# Designing a minibinder against an Oxalobacteraceae GTPase

How can one small protein complement a surface that is partly oily and partly charged? This site on a GTPase from Oxalobacteraceae combines a cysteine-rich loop with a helix bearing both hydrophobic side chains and arginines. Burying nonpolar surface is generally favorable, whereas taking a charge away from water is costly unless it finds a partner.

Target sequence: MTLTTLVSGARASTREAAIHAAIEADLAAQGSLQSTALILEGLSDGKFESTMPPGLDIKRIAPGCFCCIGNLTLRVTLNRILRKPPARLYISIADSTHLPQISAFLSSAPYDTLLELTPDLGCAA

Starting binder, 71 residues: SRYARESAAFLRRFDREVAESEANGGKEETREEQLEDARIIIRFFREDGDLEKALRQSPALLELYREILAQ

A model of the two together, with the target as the first chain:
């Protein structure tokens, strides 16, 4: 079972800072980092990856429409990650209006038996 | 259109990923994994009504599609 958190907000840097803080909190609470994957919407600035603990599985999805091709990219990326299921998954999404659709998708078969959704991390725009 | 441009970009990335895996002797992903990805992509474009166009744009997807049909 993969604990899965959706992270939303217009600015990629803010969403990624929230993910960094959550990972640091888990590390502090557990003493070690469990297997963790990130699906990040947005262009890389290079700084985020360099500040993260080593060993994270980081996938980038170009900014786009999650109602069309973005949804396909998310599905393919998610299935690839779940070939070796991590303990923790963060999915970073720019447009919070897509959260209900993505949450419904992740709560539907077959993902409903693979993922456990935790409360979303909403970031101020 | 934006959809057409994004579709082409997705398919070019898919072609590149398949080619890179083949050049790396399958270490990044296996043929069975490529077939799993292809089934998702094919289903998406079939439901959208654009499967034929997608297959013309992606030699890797076309080859995988033919393998799926042969099963």
């Amino acid at each position: 079972m993969t604990l899965t958190t959706l992270v939303s907000g217009a600015r990629a840097s803010t969403r990624e800072a929230a993910i960094h803080a959550a990972i640091e909190a888990d590390l502090a609470a557990q003493g070690s980092l469990q297997s963790t994957a990130l699906i990040l919407e947005g262009l890389s600035d290079g700084k985020f990856e360099s500040t993260m603990p080593p060993g994270l599985d980081i996938k980038r999805i170009a900014p786009g429409c999650f109602c069309c091709i973005g949804n396909l990219t998310l599905r393919v990326t998610l299935n690839r990650i779940l070939r070796k299921p991590p303990a923790r998954l963060y999915i970073s999404i720019a447009d919070s209006t897509h959260l209900p659709q993505i949450s419904a998708f992740l709560s539907s078969a077959p993902y409903d038996t693979l993922l456990e959704l935790t409360p979303d991390l909403g970031c101020a725009a | 259109s934006r959809y057409a441009r994004e579709s082409a970009a997705f398919l070019r990335r898919f072609d590149r990923e398949v080619a890179e895996s083949e050049a790396n002797g399958g270490k990044e992903e296996t043929r069975e994994e490529q077939l799993e990805d292809a089934r998702i992509i094919i289903r998406f474009f079939r439901e959208d009504g654009d499967l034929e166009k997608a297959l013309r744009q992606s030699p890797a997807l076309l080859e995988l599609y033919r393998e799926i049909l042969a099963q």

All structures and binding outcomes here come from computer prediction, and none is measured in the laboratory.

Each variant is built on the current lead, initially the starting binder, and compared with it. Every change is in the binder. Residues named below with numbers of 60 or higher belong to the target, and the others to the binder.

## Variant 1

What do Glu36Trp and Asp37Trp do in the binder's second helix? Both original residues form salt bridges with target Arg83, and Asp37 also pairs with Arg80 and lies against Val76.

Predicted affinity decreases sharply, and no reliable complex emerges. Tryptophan can stack against arginine, but these bulky, neutral rings probably cannot replace the lost charge pairing.

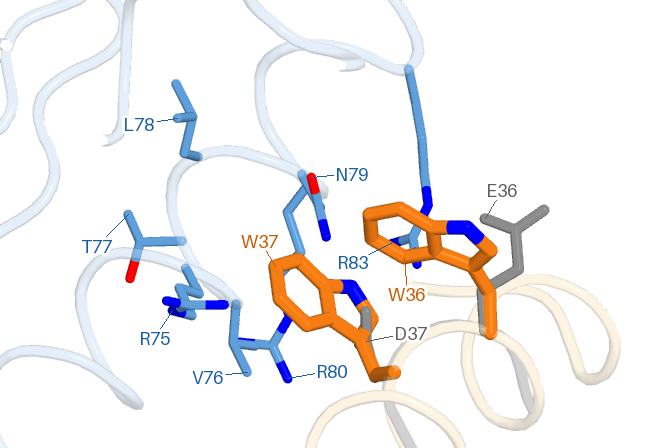
Glu36Trp and Asp37Trp are overlaid on the earlier pose near Val76, Arg80 and Arg83, with old side chains gray, new ones orange and target residues blue. Here and below, any dashes link polar atoms that lie close in one sampled model; the discussion ignores those that don't recur across predictions.

## Variant 2

Is there room for Ile41Phe and Phe44Trp in the second helix? Ile41 grazes target Leu72 and Val76, while Phe44 rests on Cys68, Ile69 and Leu72.

The pair is computed to be strongly unfavorable, leaving the binder's placement uncertain. Enlarging both side chains may crowd the hydrophobic patch.

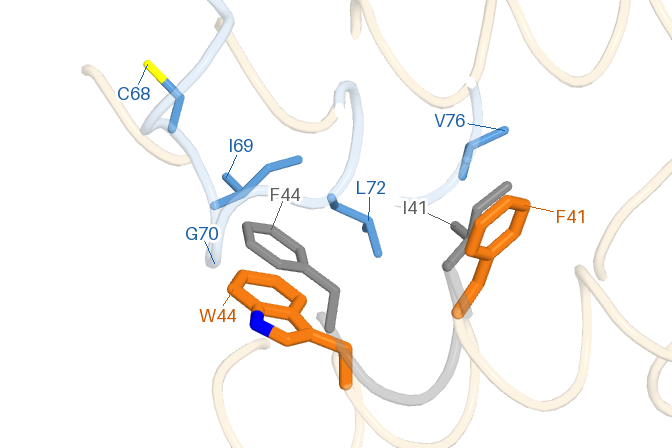
Ile41Phe and Phe44Trp are shown with target Cys68, Ile69, Leu72 and Val76.

## Variant 3

How does the binder respond to Glu6Asn and Phe45Asp? Glu6, in the first helix, touches target Ile69, and Phe45, in the second, covers Ile69 and Leu72.

A large decrease in predicted affinity follows, without a dependable structure of the complex. A carboxylate facing hydrocarbon is a plausible cause, although Asn6 may contribute.

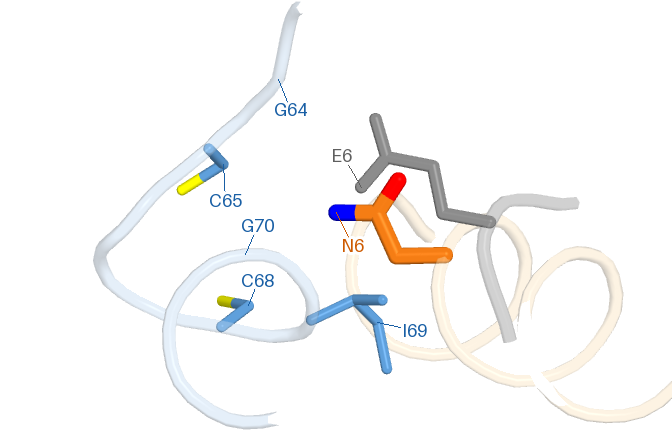
Glu6Asn is overlaid on the earlier pose near target Cys65, Cys68 and Ile69.

## Variant 4

What happens when Tyr3Ser and Glu17Ala shorten side chains in the first helix? Tyr3 leans on target Ile69, and Glu17 forms a salt bridge with Arg80.

Predicted affinity decreases greatly. Ser3 hardly reaches Ile69, and Ala17 has no stable partner. New contacts of Glu6 with Cys68, Phe10 with Ile69 and Arg13 with Cys65 apparently cannot offset the lost packing and charge pairing.

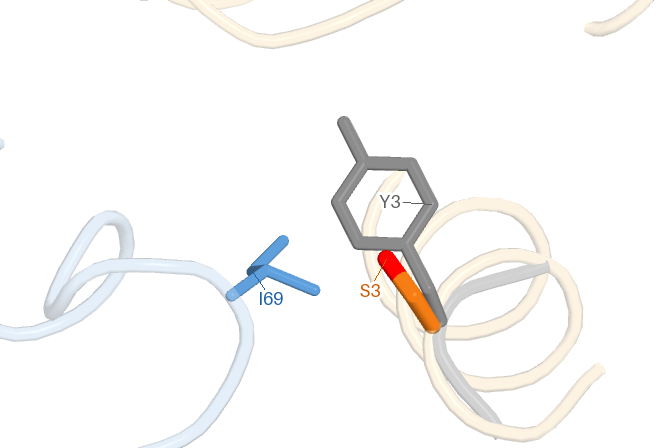
Tyr3Ser is shown beside target Ile69, with the old binder overlaid on the new pose.

## Variant 5

Can Ile40Phe and Ile41Ala redistribute bulk along the second helix? Ile40 sits against target Val76 and Asn79, and Ile41 lightly contacts Leu72 and Val76.

These changes are computed to be highly unfavorable, and no convincing binding arrangement is found. The ring may fit poorly, or alanine may leave a cavity within the binder.

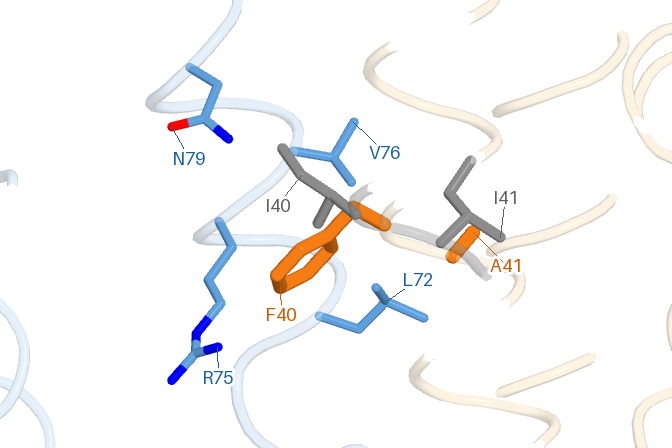
Ile40Phe and Ile41Ala are shown with target Leu72, Arg75, Val76 and Asn79.

## Variant 6

What follows from Phe10Lys and Phe45Ile? Phe10, in the first helix, lies on target Leu72 and Thr73, and Phe45 meets Ile69 and Leu72.

Predicted affinity decreases steeply, with no trustworthy model of the interface. Both rings are gone from the nonpolar patch, and lysine brings positive charge toward an arginine-rich helix. Either effect could be responsible.

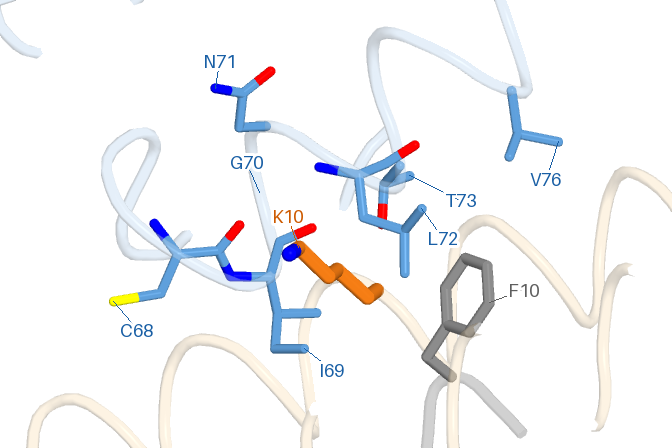
Phe10Lys is overlaid on the earlier pose near target Ile69, Leu72, Thr73 and Val76.

## Variant 7

How do Tyr3Asp and Glu33Val fare? Tyr3 contacts target Ile69, while Glu33, in the second helix, lies against Arg83 and makes a backbone hydrogen bond with it.

This combination is computed to be unfavorable. Asp3 only brushes Ile69. Val33 touches Arg80 and Arg83 without the hydrogen bond, and Asp37 loses its bridge to Arg83. These losses seem to outweigh added packing by Glu6 on Cys68 and Phe10 on Ile69.

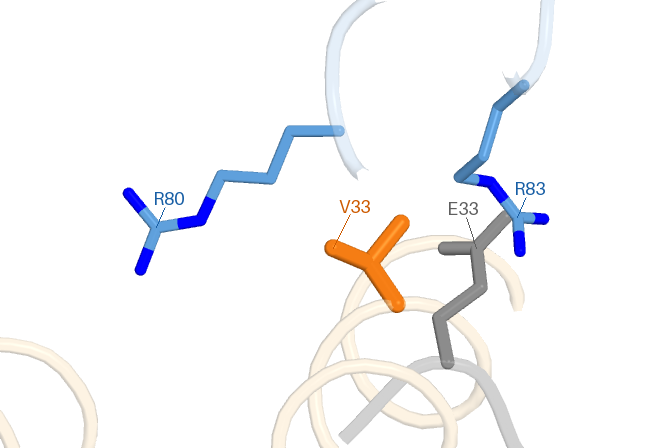
Glu33Val is shown with target Arg80 and Arg83.

## Variant 8

What about the conservative pair Glu33Asp and Phe44Tyr? Glu33 holds target Arg83 through packing and its backbone hydrogen bond, and Phe44 contacts Cys68, Ile69 and Leu72.

Predicted affinity is about the same, so neither change is kept. Asp33 preserves the Arg83 contacts and adds a salt bridge. Tyr44 retains Ile69 and Leu72 but leaves Cys68, and Ile40 leaves Val76. Gains and losses may cancel.

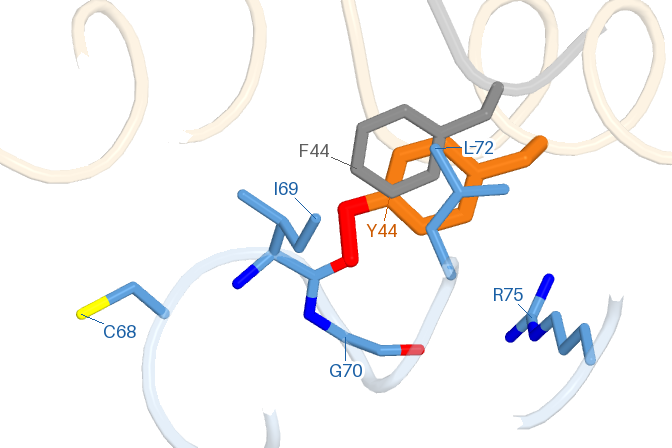
Phe44Tyr is shown with target Cys68, Ile69, Leu72 and Arg75.

## Variant 9

Does side-chain length matter in Glu33Asp and Glu36Asp? Both glutamates engage target Arg83, Glu33 through packing and a backbone hydrogen bond, and Glu36 through a salt bridge.

Predicted affinity decreases. Both aspartates pair with Arg83 and Asp36 packs against it, while Glu6 gains Cys68 and Phe10 gains Ile69. However, the backbone hydrogen bond disappears. Since it survives with Asp33 in variant 8, shortening residue 36 as well may disturb the geometry.

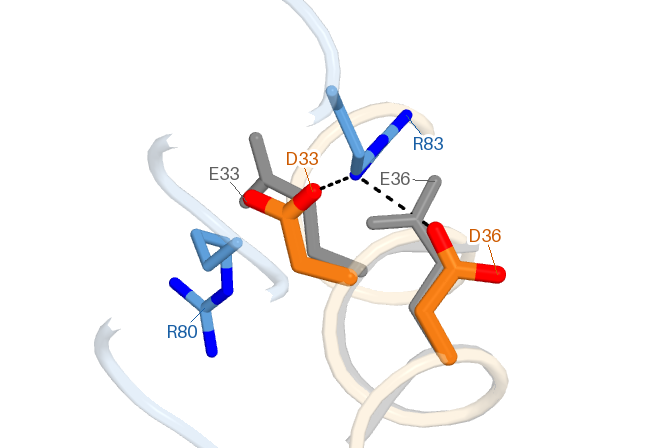
Glu33Asp and Glu36Asp are shown with target Arg80 and Arg83, with the old binder overlaid on the new pose.

## Variant 10

What is the effect of Glu6Met and Asp48Arg? Glu6 rests on target Ile69, whereas Asp48, in the second helix, has no consistent target contact.

Predicted affinity increases, and this variant becomes the current lead. Met6 also rests on Ile69, and Arg48 just reaches Cys67 and Cys68. Flexible, nonpolar methionine probably suits this loop better than a carboxylate, but the two contributions cannot be separated.

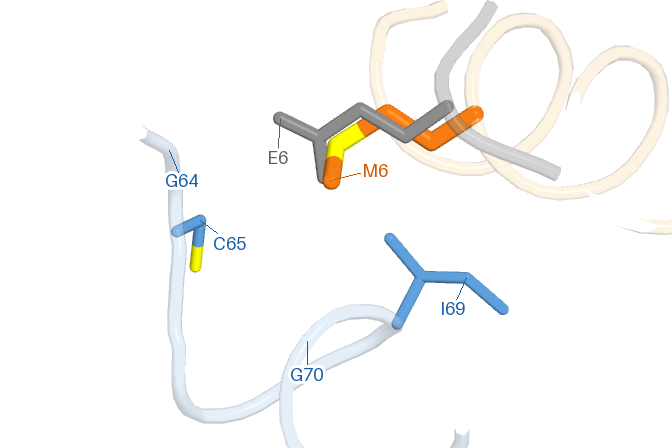
Glu6Met is shown with target Gly64, Cys65, Ile69 and Gly70.

## Variant 11

How do the hydrophobic changes Ser7Ile and Glu29Leu behave? Ser7, in the first helix, skims target Ile69, and Glu29, in a loop, skims Arg80.

Predicted affinity holds roughly steady, and the current lead stays. Ile7 and Tyr3 now pack against Ile69, Phe10 reaches Val76, and Arg13 hydrogen-bonds to the backbone of Arg60. Leu29 remains peripheral, near Arg80 and Arg83. The contacts do not explain the lack of gain.

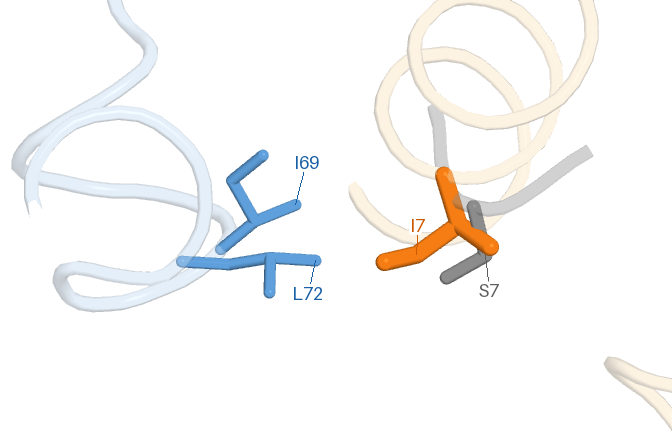
Ser7Ile is shown with target Ile69 and Leu72.

## Variant 12

Can Phe10Leu and Phe44Met stand in for the aromatic rings? In the current lead, both phenylalanines press on target Ile69 and Leu72.

The exchange is computed to be very unfavorable, and the binder finds no well-defined position. Both replacements are hydrophobic, which suggests that ring size and shape also matter.

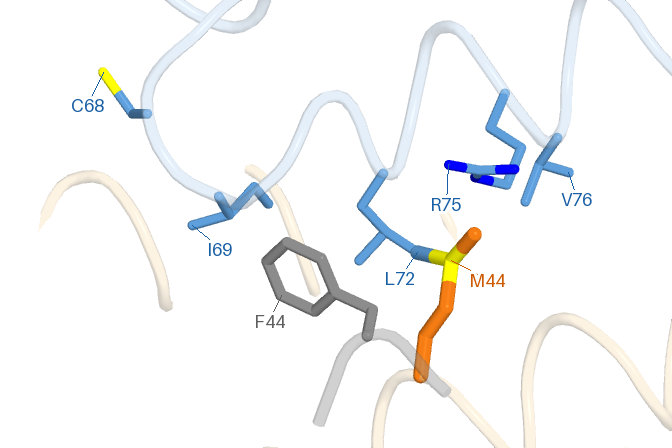
Phe44Met is shown with target Cys68, Ile69, Leu72 and Arg75.

## Variant 13

What do Glu33Tyr and Ile40Thr bring? Glu33 has its packing and backbone hydrogen bond with target Arg83, and Ile40 touches Asn79.

There is little change in predicted affinity, and the pair is set aside. Tyr33 keeps both Arg83 interactions, suggesting that this position needs no charge. Thr40 hydrogen-bonds to Asn79 and contacts Arg75 and Val76, so a polar group seems acceptable there.

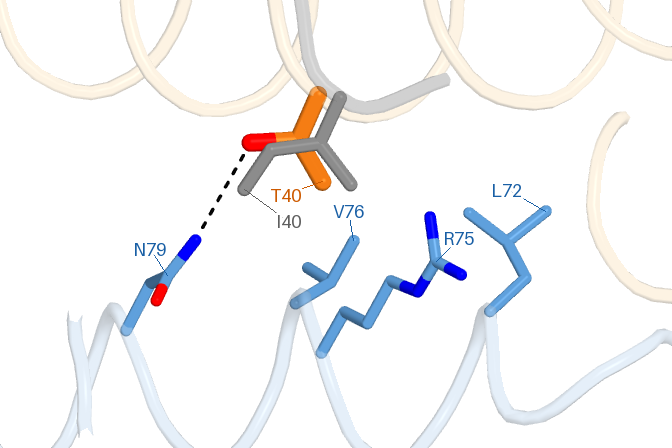
Ile40Thr is shown with target Leu72, Arg75, Val76 and Asn79.

## Variant 14

Where do Met6His and Phe44Leu take the design? Met6 lies on target Ile69, and Phe44 spans Ile69 and Leu72.

Predicted affinity decreases by a wide margin. His6 contacts Cys68 instead, and Leu44 contacts Leu72 and Arg75. Both leave Ile69, a likely cost that new packing between Glu36 and Arg83 does not appear to repay.

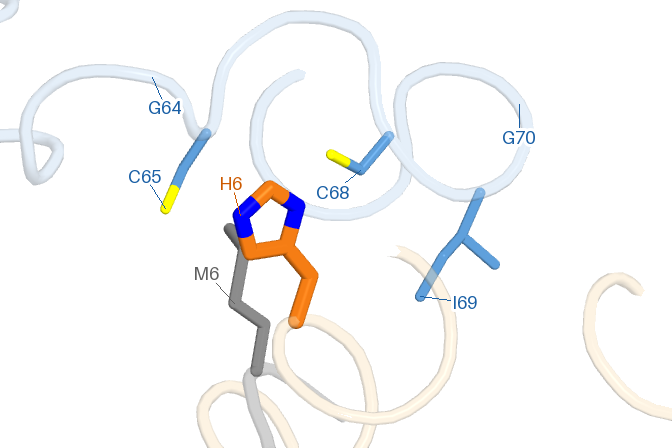
Met6His is shown with target Cys65, Cys68 and Ile69.

## Variant 15

How does the first helix take Ser7Val and Phe10Leu? Ser7 is at the edge of target Ile69, and Phe10 covers Ile69 and Leu72.

Together they are computed to be markedly unfavorable. Val7 still only grazes Ile69, while Leu10 contacts Ile69, Leu72 and Thr73, so no lost contact explains the result. Because variant 11 tolerates isoleucine at position 7, removal of the ring is the likelier cause.

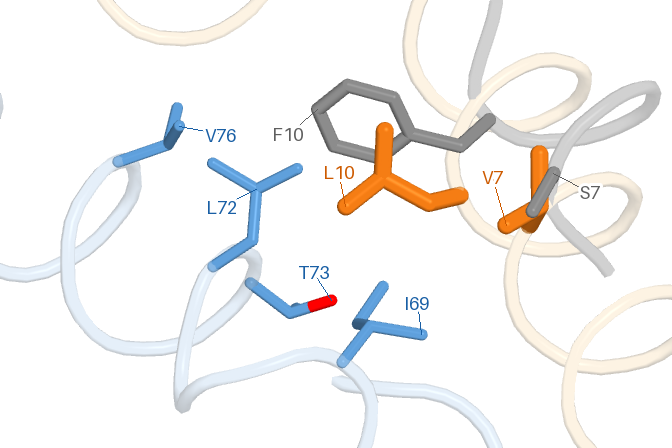
Ser7Val and Phe10Leu are shown with target Ile69, Leu72, Thr73 and Val76.

## Variant 16

What results from Phe10Met and Phe14Leu, both in the first helix? Phe10 sits on target Ile69 and Leu72, and Phe14 has only a glancing contact with Arg80.

A steep decrease in predicted affinity comes with an unresolved binding arrangement. Methionine may lack the broad, rigid face that this patch seems to favor, and losing Phe14 could also loosen the binder's own core.

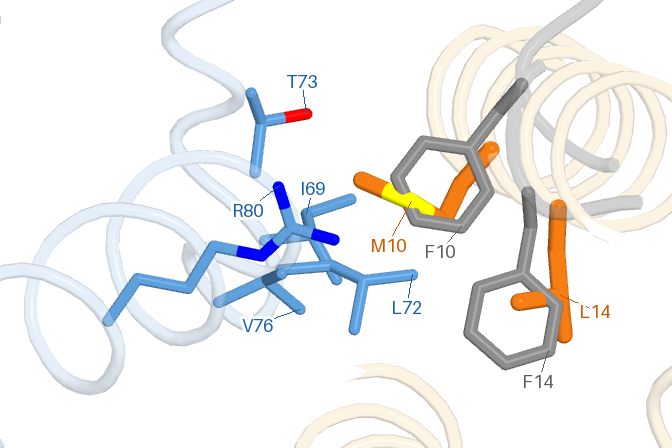
Phe10Met and Phe14Leu are shown with target Ile69, Leu72, Val76 and Arg80.

## Variant 17

What comes of Glu29Met and Ile40Glu? Loop residue Glu29 brushes target Arg80, and Ile40 rests against Asn79.

The pair is computed to be favorable and becomes the current lead. Glu40 forms a salt bridge with Arg75, while Met29 stays marginal to Arg80. Tyr3 gains packing on Ile69 as Met6 loses it, and Arg13 hydrogen-bonds to the backbone of Arg60. The new charge pair is a plausible reason, though neither change is tested alone.

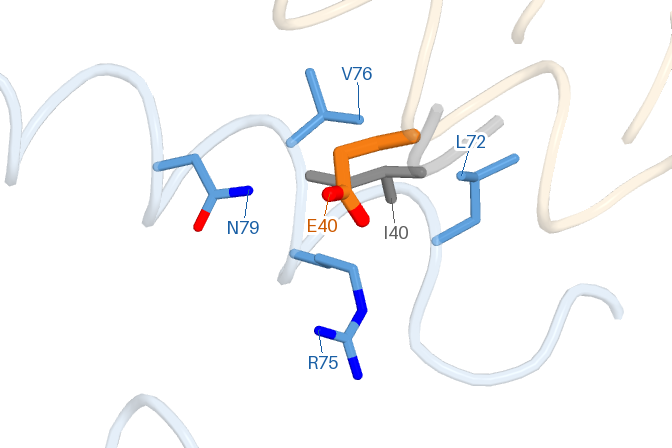
Ile40Glu is shown with target Leu72, Arg75, Val76 and Asn79.

## What this target wants from a binder

The best design is variant 17, which carries Glu6Met, Glu29Met, Ile40Glu and Asp48Arg. Its interface is modelled with confidence, and its predicted affinity is far above that of the starting binder.

Final sequence: SRYARMSAAFLRRFDREVAESEANGGKEMTREEQLEDAREIIRFFRERGDLEKALRQSPALLELYREILAQ

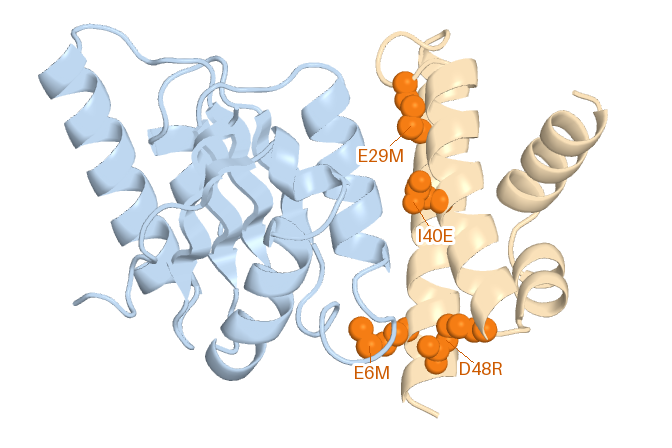
The whole final complex is shown with the target pale blue, the binder pale orange and side chains that differ from the start as orange spheres.

The predictions favor aromatic rings over target Ile69 and Leu72, supplied by binder Phe10, Phe44 and Phe45, with tyrosine apparently tolerated at 44. Beside them, Tyr3 covers Ile69, and nonpolar Met6 settles against Cys65 and Cys68 in the final model.

Along the target's arginines, they favor acidic partners: Glu17 for Arg80, Asp37 for Arg80 and Arg83, Glu36 for Arg83, and Glu40 for Arg75. Position 33 seems to accept varied side chains provided its backbone hydrogen bond with Arg83 survives.

The predictions argue against replacing the central rings with aliphatic or charged residues, shrinking Tyr3, stripping the acids, or adding bulk at positions 41 and 44 together. Because all changes come in pairs, each preference for a single position remains an inference.